Antibody Fv variants against a bacteriophage protein

Target, a bacteriophage protein: MQTETFSEYRSCAIRTVVTTEEDGRYTAAAIVADRDGETRTLGVEGNFAESDEARDRAMELAIAWIQQRSIVSERCVRHA

Starting Fv, numbered sequentially along each chain: VH: QITLKESGPTLVKPTQTLTLTCTVSGFSLSSDFVHWIRQPPGKALEWLGVILLRGITYYNAAFMSRLTITKDNSKNQVVLTMNNMDPVDTATYYCARPGDDGDFERYWGQGTLVTVSS VL: DIQMTQSPSSLSASVGDRVTITCKASQDIDDYLAWYQQKPGKAPKLLIYDADSLQTGVPDRFSGSGYGTDFTFTISSLQPEDIATYFCQQKYDIRLTFGQGTKLEIK

The two are predicted to dock like this:
């Protein structure tokens, strides 16, 4: 079973996907869209006992990835 | 003005634990994150690890068994701890953060040389 | 883990020469590649970002090109102040990786 959450950071769209595994643990990924409409899938290593933890880790990774790019405003849609 | 400054011992004996502190100014550790990077004399830069906004860490696999990165947002400090130091760990240690949106230069500390010898 | 393989490891050239340094990524990194200059005892200075974009304040004798896995850095006419080590760095992944560097000397 998967659940998705949509968010925005610095005008970059972020989609977090949390998957419930067969053992009842959770895995997560973040999908970040760039300005060209291309997506990047960022997988969170490991698995987690709680779905909120998995989601938070995916969101934190997405935010960090956007910040590391230093030119995100040009790579993601921005308006004045 | 954004600054980062590494501090700690400059001489460490083999087997000892190194603790370095990166003190930041001009930004909050709740909104920007910091990498640790080192450079052995005359050699390439080596990424050690990063601590993200909410405390998630990623480490270089070569160092992860003896490397810990922590932070204290209220003190503006990011701390590198590296166990079981060896002469091959002699290097200049840097902390660095990504540039701001629209600023492509990464902000680096001045670096601190750590020598590991008897 | 994205490996960055840089060549040559050292280079000696005369003032006015064209200098070329290459960097190869172990996987496709689009154009998320930077070139840095580092002088002894100093932190690295960014020259080129996004493979081919010149950082503000950097002389236009410096240039970069490439996409995917193969990248090139060029100094069109070497100047005495260009003595430094040059290296590439990928920005594709949060786990930073660097080329091993090219030490540039004037003969």
């Amino acid at each position: 079973m998967q659940t998705e959450t949509f968010s925005e950071y610095r005008s970059c769209a972020i989609r977090t996907v949390v998957t419930t595994e067969e053992d009842g643990r959770y895995t997560a990924a973040a999908i970040v869209a760039d300005r060209d409409g291309e997506t990047r899938t960022l997988g969170v290593e490991g698995n987690f006992a709680e779905s909120d933890e998995a989601r938070d880790r995916a969101m934190e990774l997405a935010i960090a990835w956007i910040q590391q790019r230093s030119i995100v405003s040009e790579r993601c849609v921005r308006h004045a | 003005q954004i600054t980062l400054k590494e501090s700690g011992p400059t001489l460490v004996k083999p087997t000892q634990t190194l603790t370095l502190t990166c003190t930041v100014s001009g930004f909050s550790l709740s909104s920007d994150f910091v990498h640790w990077i080192r450079q052995p004399p005359g050699k390439a830069l080596e990424w050690l690890g990063v601590i993200l906004l909410r405390g998630i860490t990623y480490y270089n696999a070569a160092f992860m068994s003896r490397l810990t990165i922590t932070k204290d947002n209220s003190k503006n400090q990011v701390v590198l701890t590296m166990n079981n130091m060896d002469p091959v760990d002699t290097a200049t240690y840097y902390c660095a953060r990504p540039g701001d949106d629209g600023d492509f230069e990464r902000y680096w500390g001045q670096g601190t040389l750590v020598t590991v010898s008897s | 883990d994205i490996q960055m393989t840089q060549s040559p490891s050292s280079l000696s050239a005369s003032v006015g020469d064209r200098v070329t340094i290459t960097c190869k990524a172990s996987q496709d990194i689009d154009d998320y590649l930077a070139w840095y200059q580092q002088k002894p005892g100093k932190a690295p200075k960014l020259l080129i970002y996004d493979a081919d974009s010149l950082q503000t304040g950097v002389p236009d004798r410096f240039s970069g090109s490439g996409y995917g896995t193969d990248f090139t850095f060029t100094i069109s006419s070497l100047q005495p102040e260009d003595i430094a080590t040059y290296f590439c760095q990928q920005k594709y992944d949060i786990r930073l990786t660097f080329g091993q560097g090219t030490k540039l000397e004037i003969k």

Every structure here was predicted, and all statements about binding were inferred from those predictions rather than measured.

Step 1. VH I56L, in CDR-H2, increased predicted affinity over the starting design. Leucine lay against target Arg57 and Glu60, as isoleucine had, and added a backbone hydrogen bond to Glu60. Nearby, VH Arg54 gained a backbone hydrogen bond to target Arg57, while VH Pro98 lost its packing against target Gln67. Moving the side-chain branch away from the backbone may have let the loop settle more favorably. The edit was carried forward.

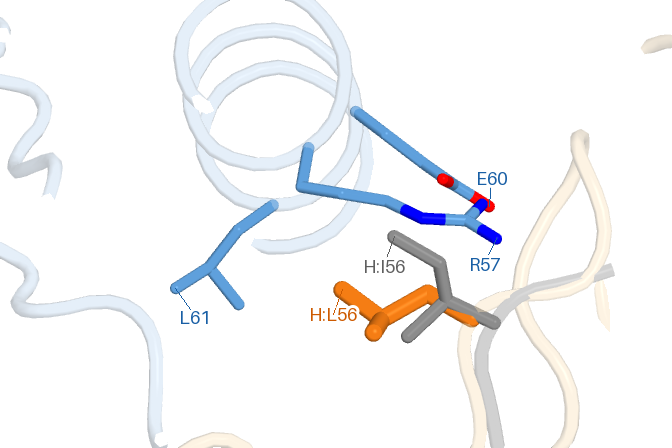
VH I56L, with the old side chain in gray, the new one in orange, and target Arg57, Glu60 and Leu61 in blue. The close-ups each come from a single predicted structure, whose polar contacts are dashed; the text follows the consensus of the predictions, so the two can differ.

Step 2. With VH D101E, in CDR-H3, predicted affinity stayed about level with the best design so far. Aspartate had only grazed target Ile71, and the longer glutamate found no steady partner. VL Tyr49 gained packing against target Ser70, without evident benefit. VH Asp101 was retained.

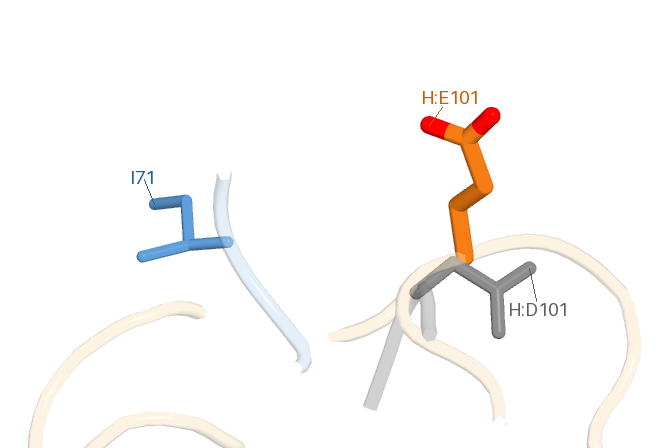
VH D101E beside target Ile71.

Step 3. VL D50W, in CDR-L2, caused a large decrease in predicted affinity. Aspartate had formed salt bridges with target Arg35 and Arg69, whereas the tryptophan variant could not be placed reliably on the target. A bulky, neutral ring was probably a poor substitute for a small acid in this positively charged patch. The edit was dropped.

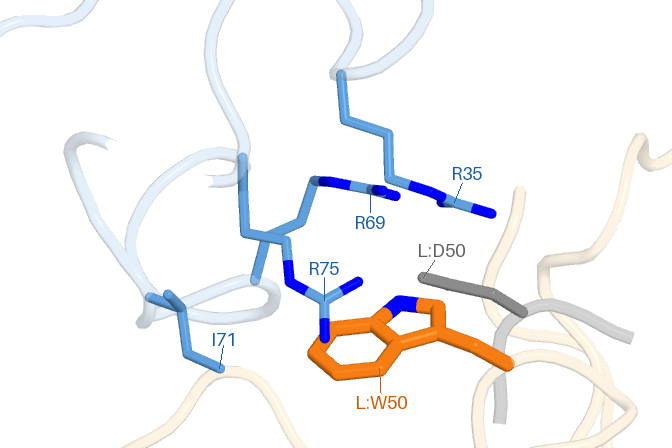
VL D50W with target Arg35, Arg69, Ile71 and Arg75.

Step 4. After VH F33K, in CDR-H1, predicted affinity decreased sharply. Phenylalanine had rested on Ala64 and Gln67 of the target helix. The lysine variant gave no dependable binding geometry, so its contacts could not be read, but burying a charge against the alanine methyl group would plausibly be costly. Phenylalanine stayed.

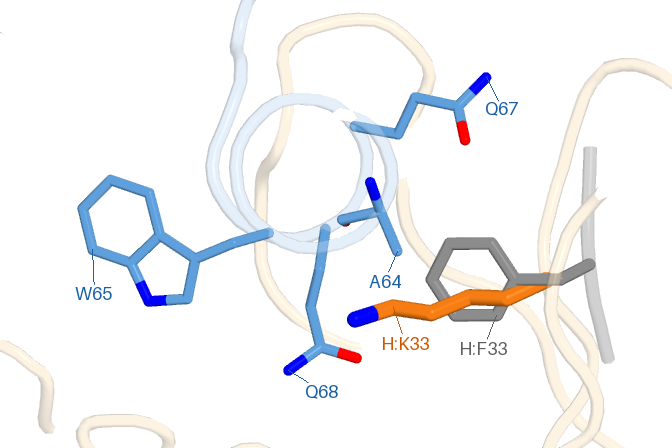
VH F33K, laid onto the earlier design's pose, with target Ala64, Trp65, Gln67 and Gln68.

Step 5. VH G55R, in CDR-H2, left predicted affinity essentially unchanged. Both residues made a backbone hydrogen bond to target Glu60. Such a bond needs no particular side chain, and the arginine side chain added no contact of its own. Glycine was kept.

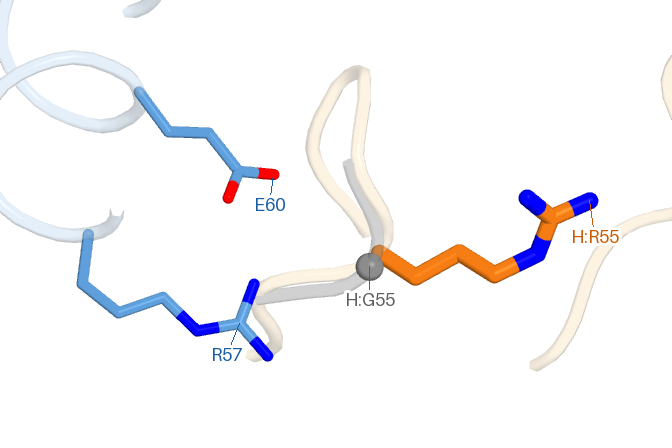
VH G55R near target Arg57 and Glu60.

Step 6. VH Y58E, also in CDR-H2, greatly decreased predicted affinity. Tyrosine had packed against target Leu61, and with glutamate the arrangement of the complex became uncertain. Replacing an aromatic ring with a carboxylate likely removed useful cover from this hydrophobic spot on the helix. The edit was discarded.

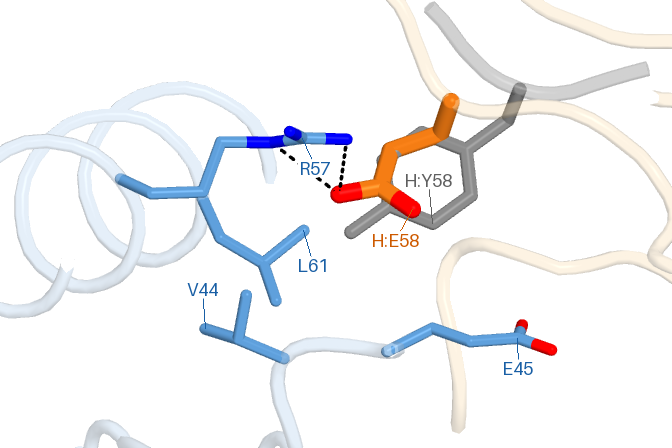
VH Y58E with target Val44, Glu45, Arg57 and Leu61.

Step 7. With VH Y58T, predicted affinity decreased steeply. This variant also lacked a trustworthy placement on the target. Since threonine is neutral, charge alone could not explain both results at this position. The simpler inference was that target Leu61 needed the reach and broad surface of the tyrosine, which remained in place.

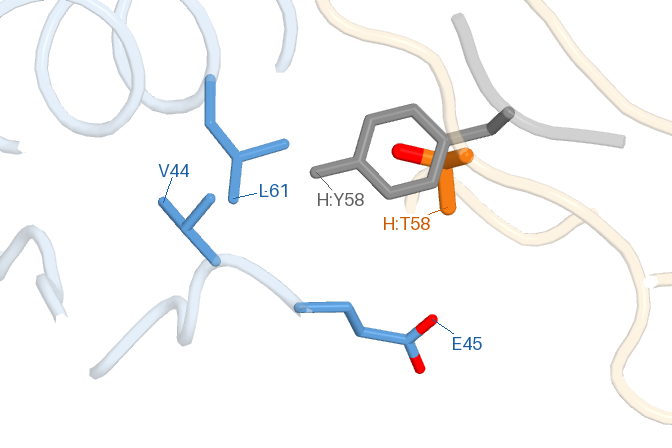
VH Y58T with target Val44, Glu45 and Leu61.

Step 8. VH L56S increased predicted affinity. Where leucine had packed against target Arg57 and Glu60, serine hydrogen-bonded to both and preserved the backbone bond to Glu60. A small hydroxyl group, able to donate and accept hydrogen bonds, apparently suited this charged pair better than either leucine or isoleucine. This variant became the best design so far.

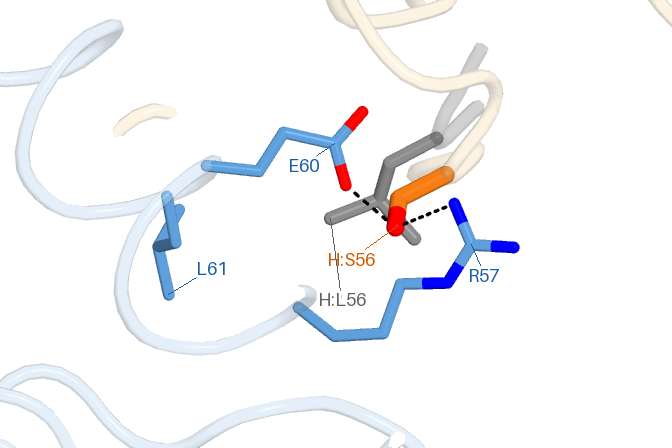
VH L56S alongside target Arg57, Glu60 and Leu61.

Step 9. VH R54L, in CDR-H2, brought an increase in predicted affinity. Leucine retained arginine's backbone hydrogen bonds to target Arg57 and Glu60 and its packing against Glu60, and it also lay against target Asp56. Arginine's starting salt bridge to Asp56 was already absent from the best design so far, so giving up the charge may have cost little. The edit was carried forward, although VL Tyr92 lost a hydrogen bond to target Arg40.

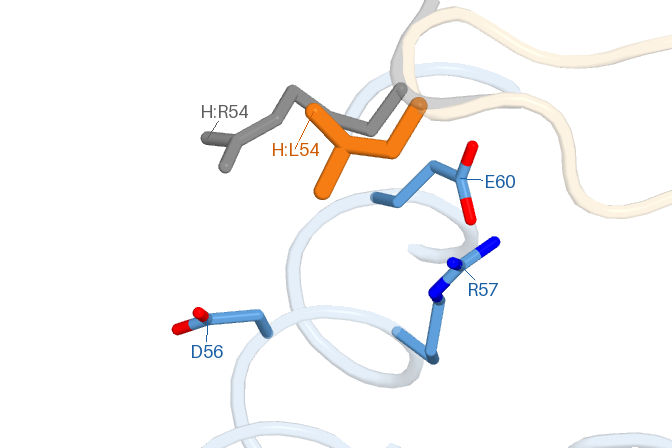
VH R54L with target Asp56, Arg57 and Glu60.

Step 10. VH D101E, now on the design carrying VH Leu54 and Ser56, made no appreciable difference to predicted affinity. Here aspartate had packed against target Arg10, while glutamate only brushed Arg10 and Ile71. Elsewhere, VL Tyr32 gained packing against target Arg35, and VL Asp30 came close to the like-charged target Asp36. These effects may have offset one another, and the edit was not kept.

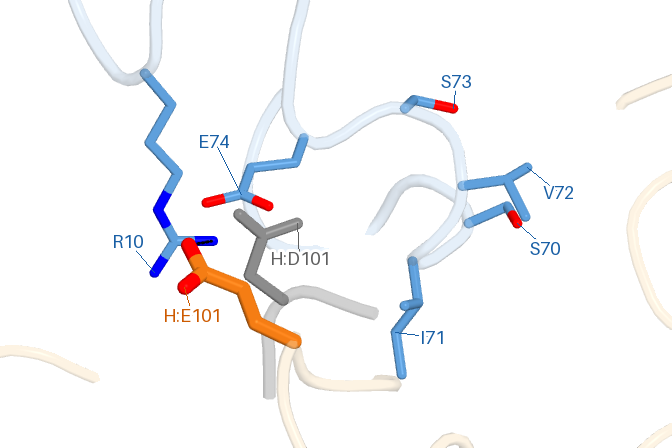
VH D101E with target Arg10 and the stretch from Ser70 to Glu74.

Step 11. Under VH G99Y, in CDR-H3, predicted affinity held roughly steady. Glycine had made marginal contact with target Gln67 and Ser70, and tyrosine, despite its size, formed no lasting contact. A salt bridge appeared between VL Asp31 and target Arg78 but brought no net gain. Glycine remained.

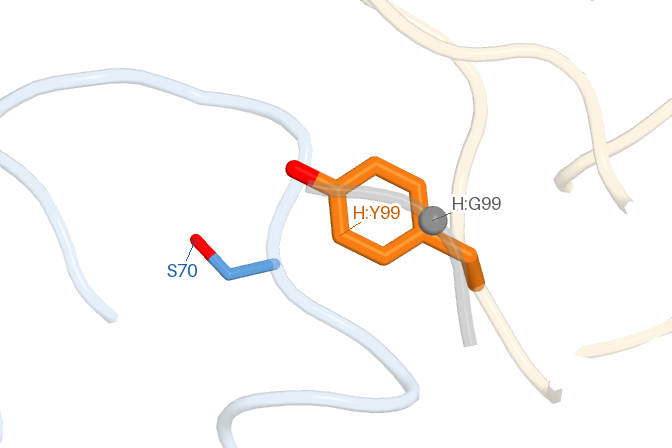
VH G99Y near target Ser70.

Step 12. VH D32Q, in CDR-H1, decreased predicted affinity. Aspartate had lightly touched target Gln67, and glutamine did the same with Gln67 and Arg10. On the other chain, VL Tyr32 lost its packing against target Trp65. That loss may have contributed, but the local contacts did not explain the result. The edit was set aside.

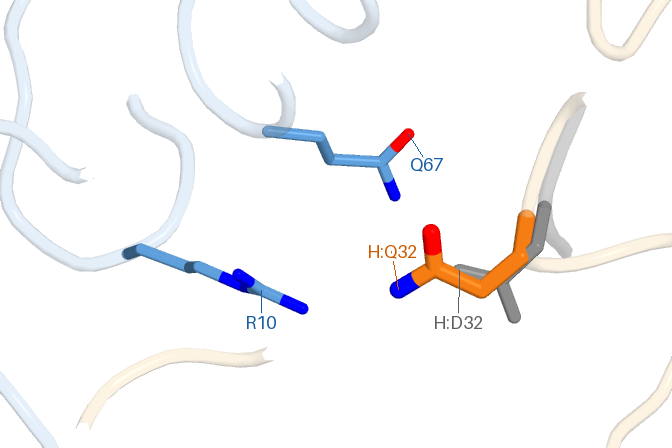
VH D32Q with target Arg10 and Gln67.

Step 13. VL L96Y, in CDR-L3, gave about the same predicted affinity as the best design so far. Tyrosine preserved leucine's packing against target Gln68 and added a hydrogen bond to it. VH Phe33 also gained packing against that glutamine, and VL Lys91 a backbone hydrogen bond to target Arg69. New polar contacts must repay the cost of shedding water, which may be why these brought no advantage. Leucine was retained.

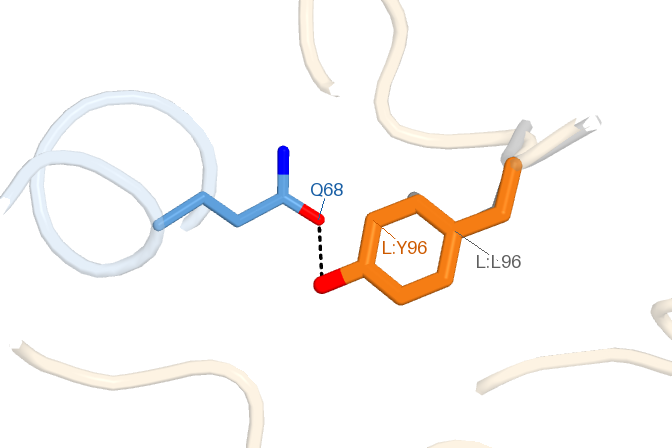
VL L96Y beside target Gln68.

Step 14. Following VH D101N, predicted affinity hardly moved. Aspartate had packed against target Arg10, whereas its neutral counterpart lay against target Ile71. Together with the glutamate results, this suggested that neither the charge nor the exact length of this side chain was critical. Aspartate stayed.

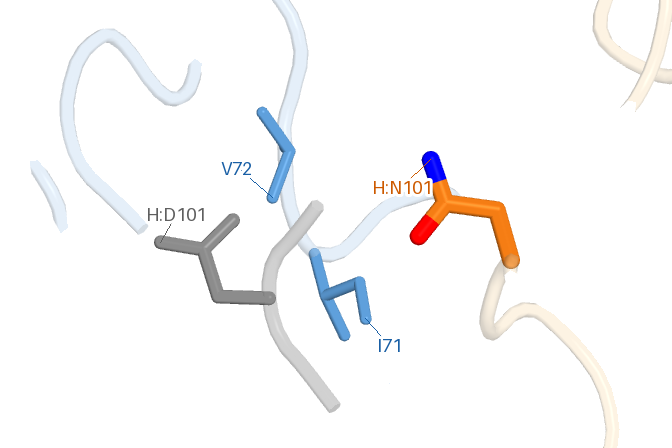
VH D101N, with the old binder laid onto the new pose, near target Ile71 and Val72.

Step 15. VH L54H led to a decrease in predicted affinity. Histidine kept the backbone hydrogen bonds to target Arg57 and Glu60 and the packing against Glu60, but lost leucine's contact with target Asp56. The arginine replaced in step 9 had lacked that contact too, pointing to it as a likely source of leucine's advantage. Leucine was kept.

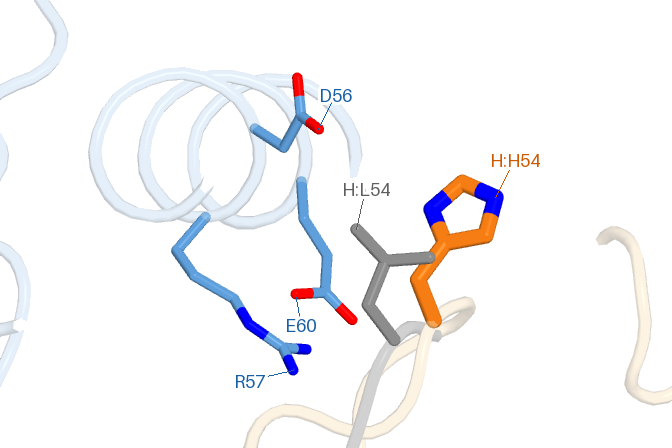
VH L54H with target Asp56, Arg57 and Glu60.

Step 16. With VH F33I, predicted affinity increased. Isoleucine still packed against target Ala64, and a backbone hydrogen bond to target Gln67 replaced the ring's packing on that residue. VH Leu53 also gained contact with target Ile63. Read alongside the lysine result, this suggested that the position favored a hydrophobic side chain but did not need an aromatic one. The edit was carried forward.

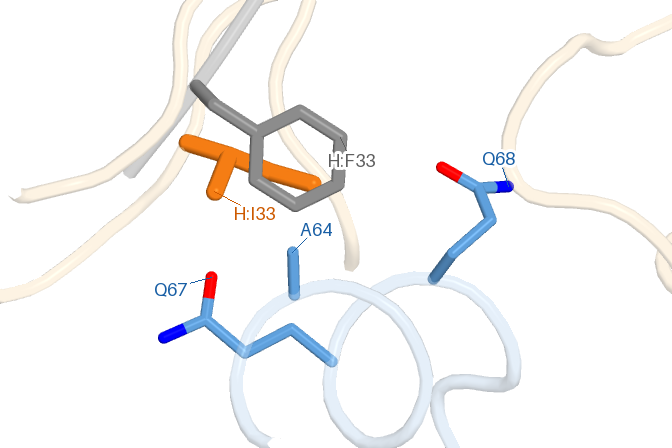
VH F33I with target Ala64, Gln67 and Gln68.

The best design overall differed from the start by VH F33I + R54L + I56S, and its predicted affinity was far higher.

Final sequence: VH: QITLKESGPTLVKPTQTLTLTCTVSGFSLSSDIVHWIRQPPGKALEWLGVILLLGSTYYNAAFMSRLTITKDNSKNQVVLTMNNMDPVDTATYYCARPGDDGDFERYWGQGTLVTVSS VL: DIQMTQSPSSLSASVGDRVTITCKASQDIDDYLAWYQQKPGKAPKLLIYDADSLQTGVPDRFSGSGYGTDFTFTISSLQPEDIATYFCQQKYDIRLTFGQGTKLEIK

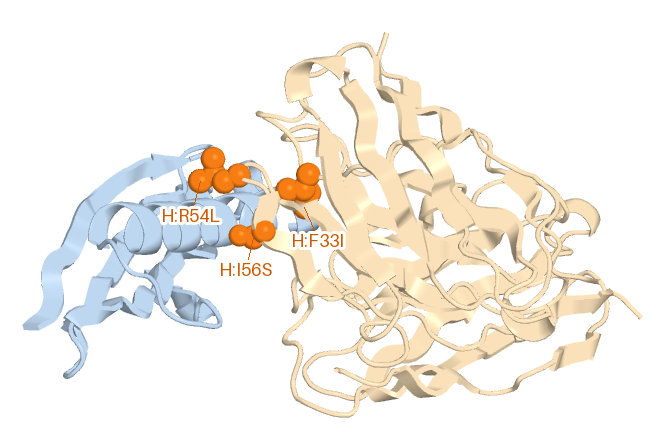
The whole final complex, with the target in pale blue, the binder in pale orange, and the side chains that differ from the start as orange spheres.

The predictions favored a close fit of CDR-H1 and CDR-H2 along the target helix from Asp56 to Gln68. The preferred side chains were isoleucine at VH 33 against target Ala64, leucine at VH 54 against target Asp56 and Glu60, a small hydrogen-bonding serine at VH 56 for target Arg57 and Glu60, and aromatic tyrosine at VH 58 over target Leu61. Backbone hydrogen bonds from VH 53 through 56 converged on target Glu60.

On VL, the predictions favored keeping the acid at position 50 near the target's arginines, with Arg75 its partner in the final complex. The modelled interface also rested on VH His35 with target Gln68, VL Tyr32 with target Trp65 and Arg69, and VL Arg95 with target Glu45, although no edit tested these.

The edits to avoid, as predicted, were above all lysine at VH 33, glutamate or threonine at VH 58, and tryptophan at VL 50, followed by glutamine at VH 32 and histidine at VH 54. Those tried at VH 55, 99 and 101 and at VL 96 made little difference. Overall, the predictions favored compact side chains matched to their spot on the helix, with the aromatic cover of target Leu61 left intact.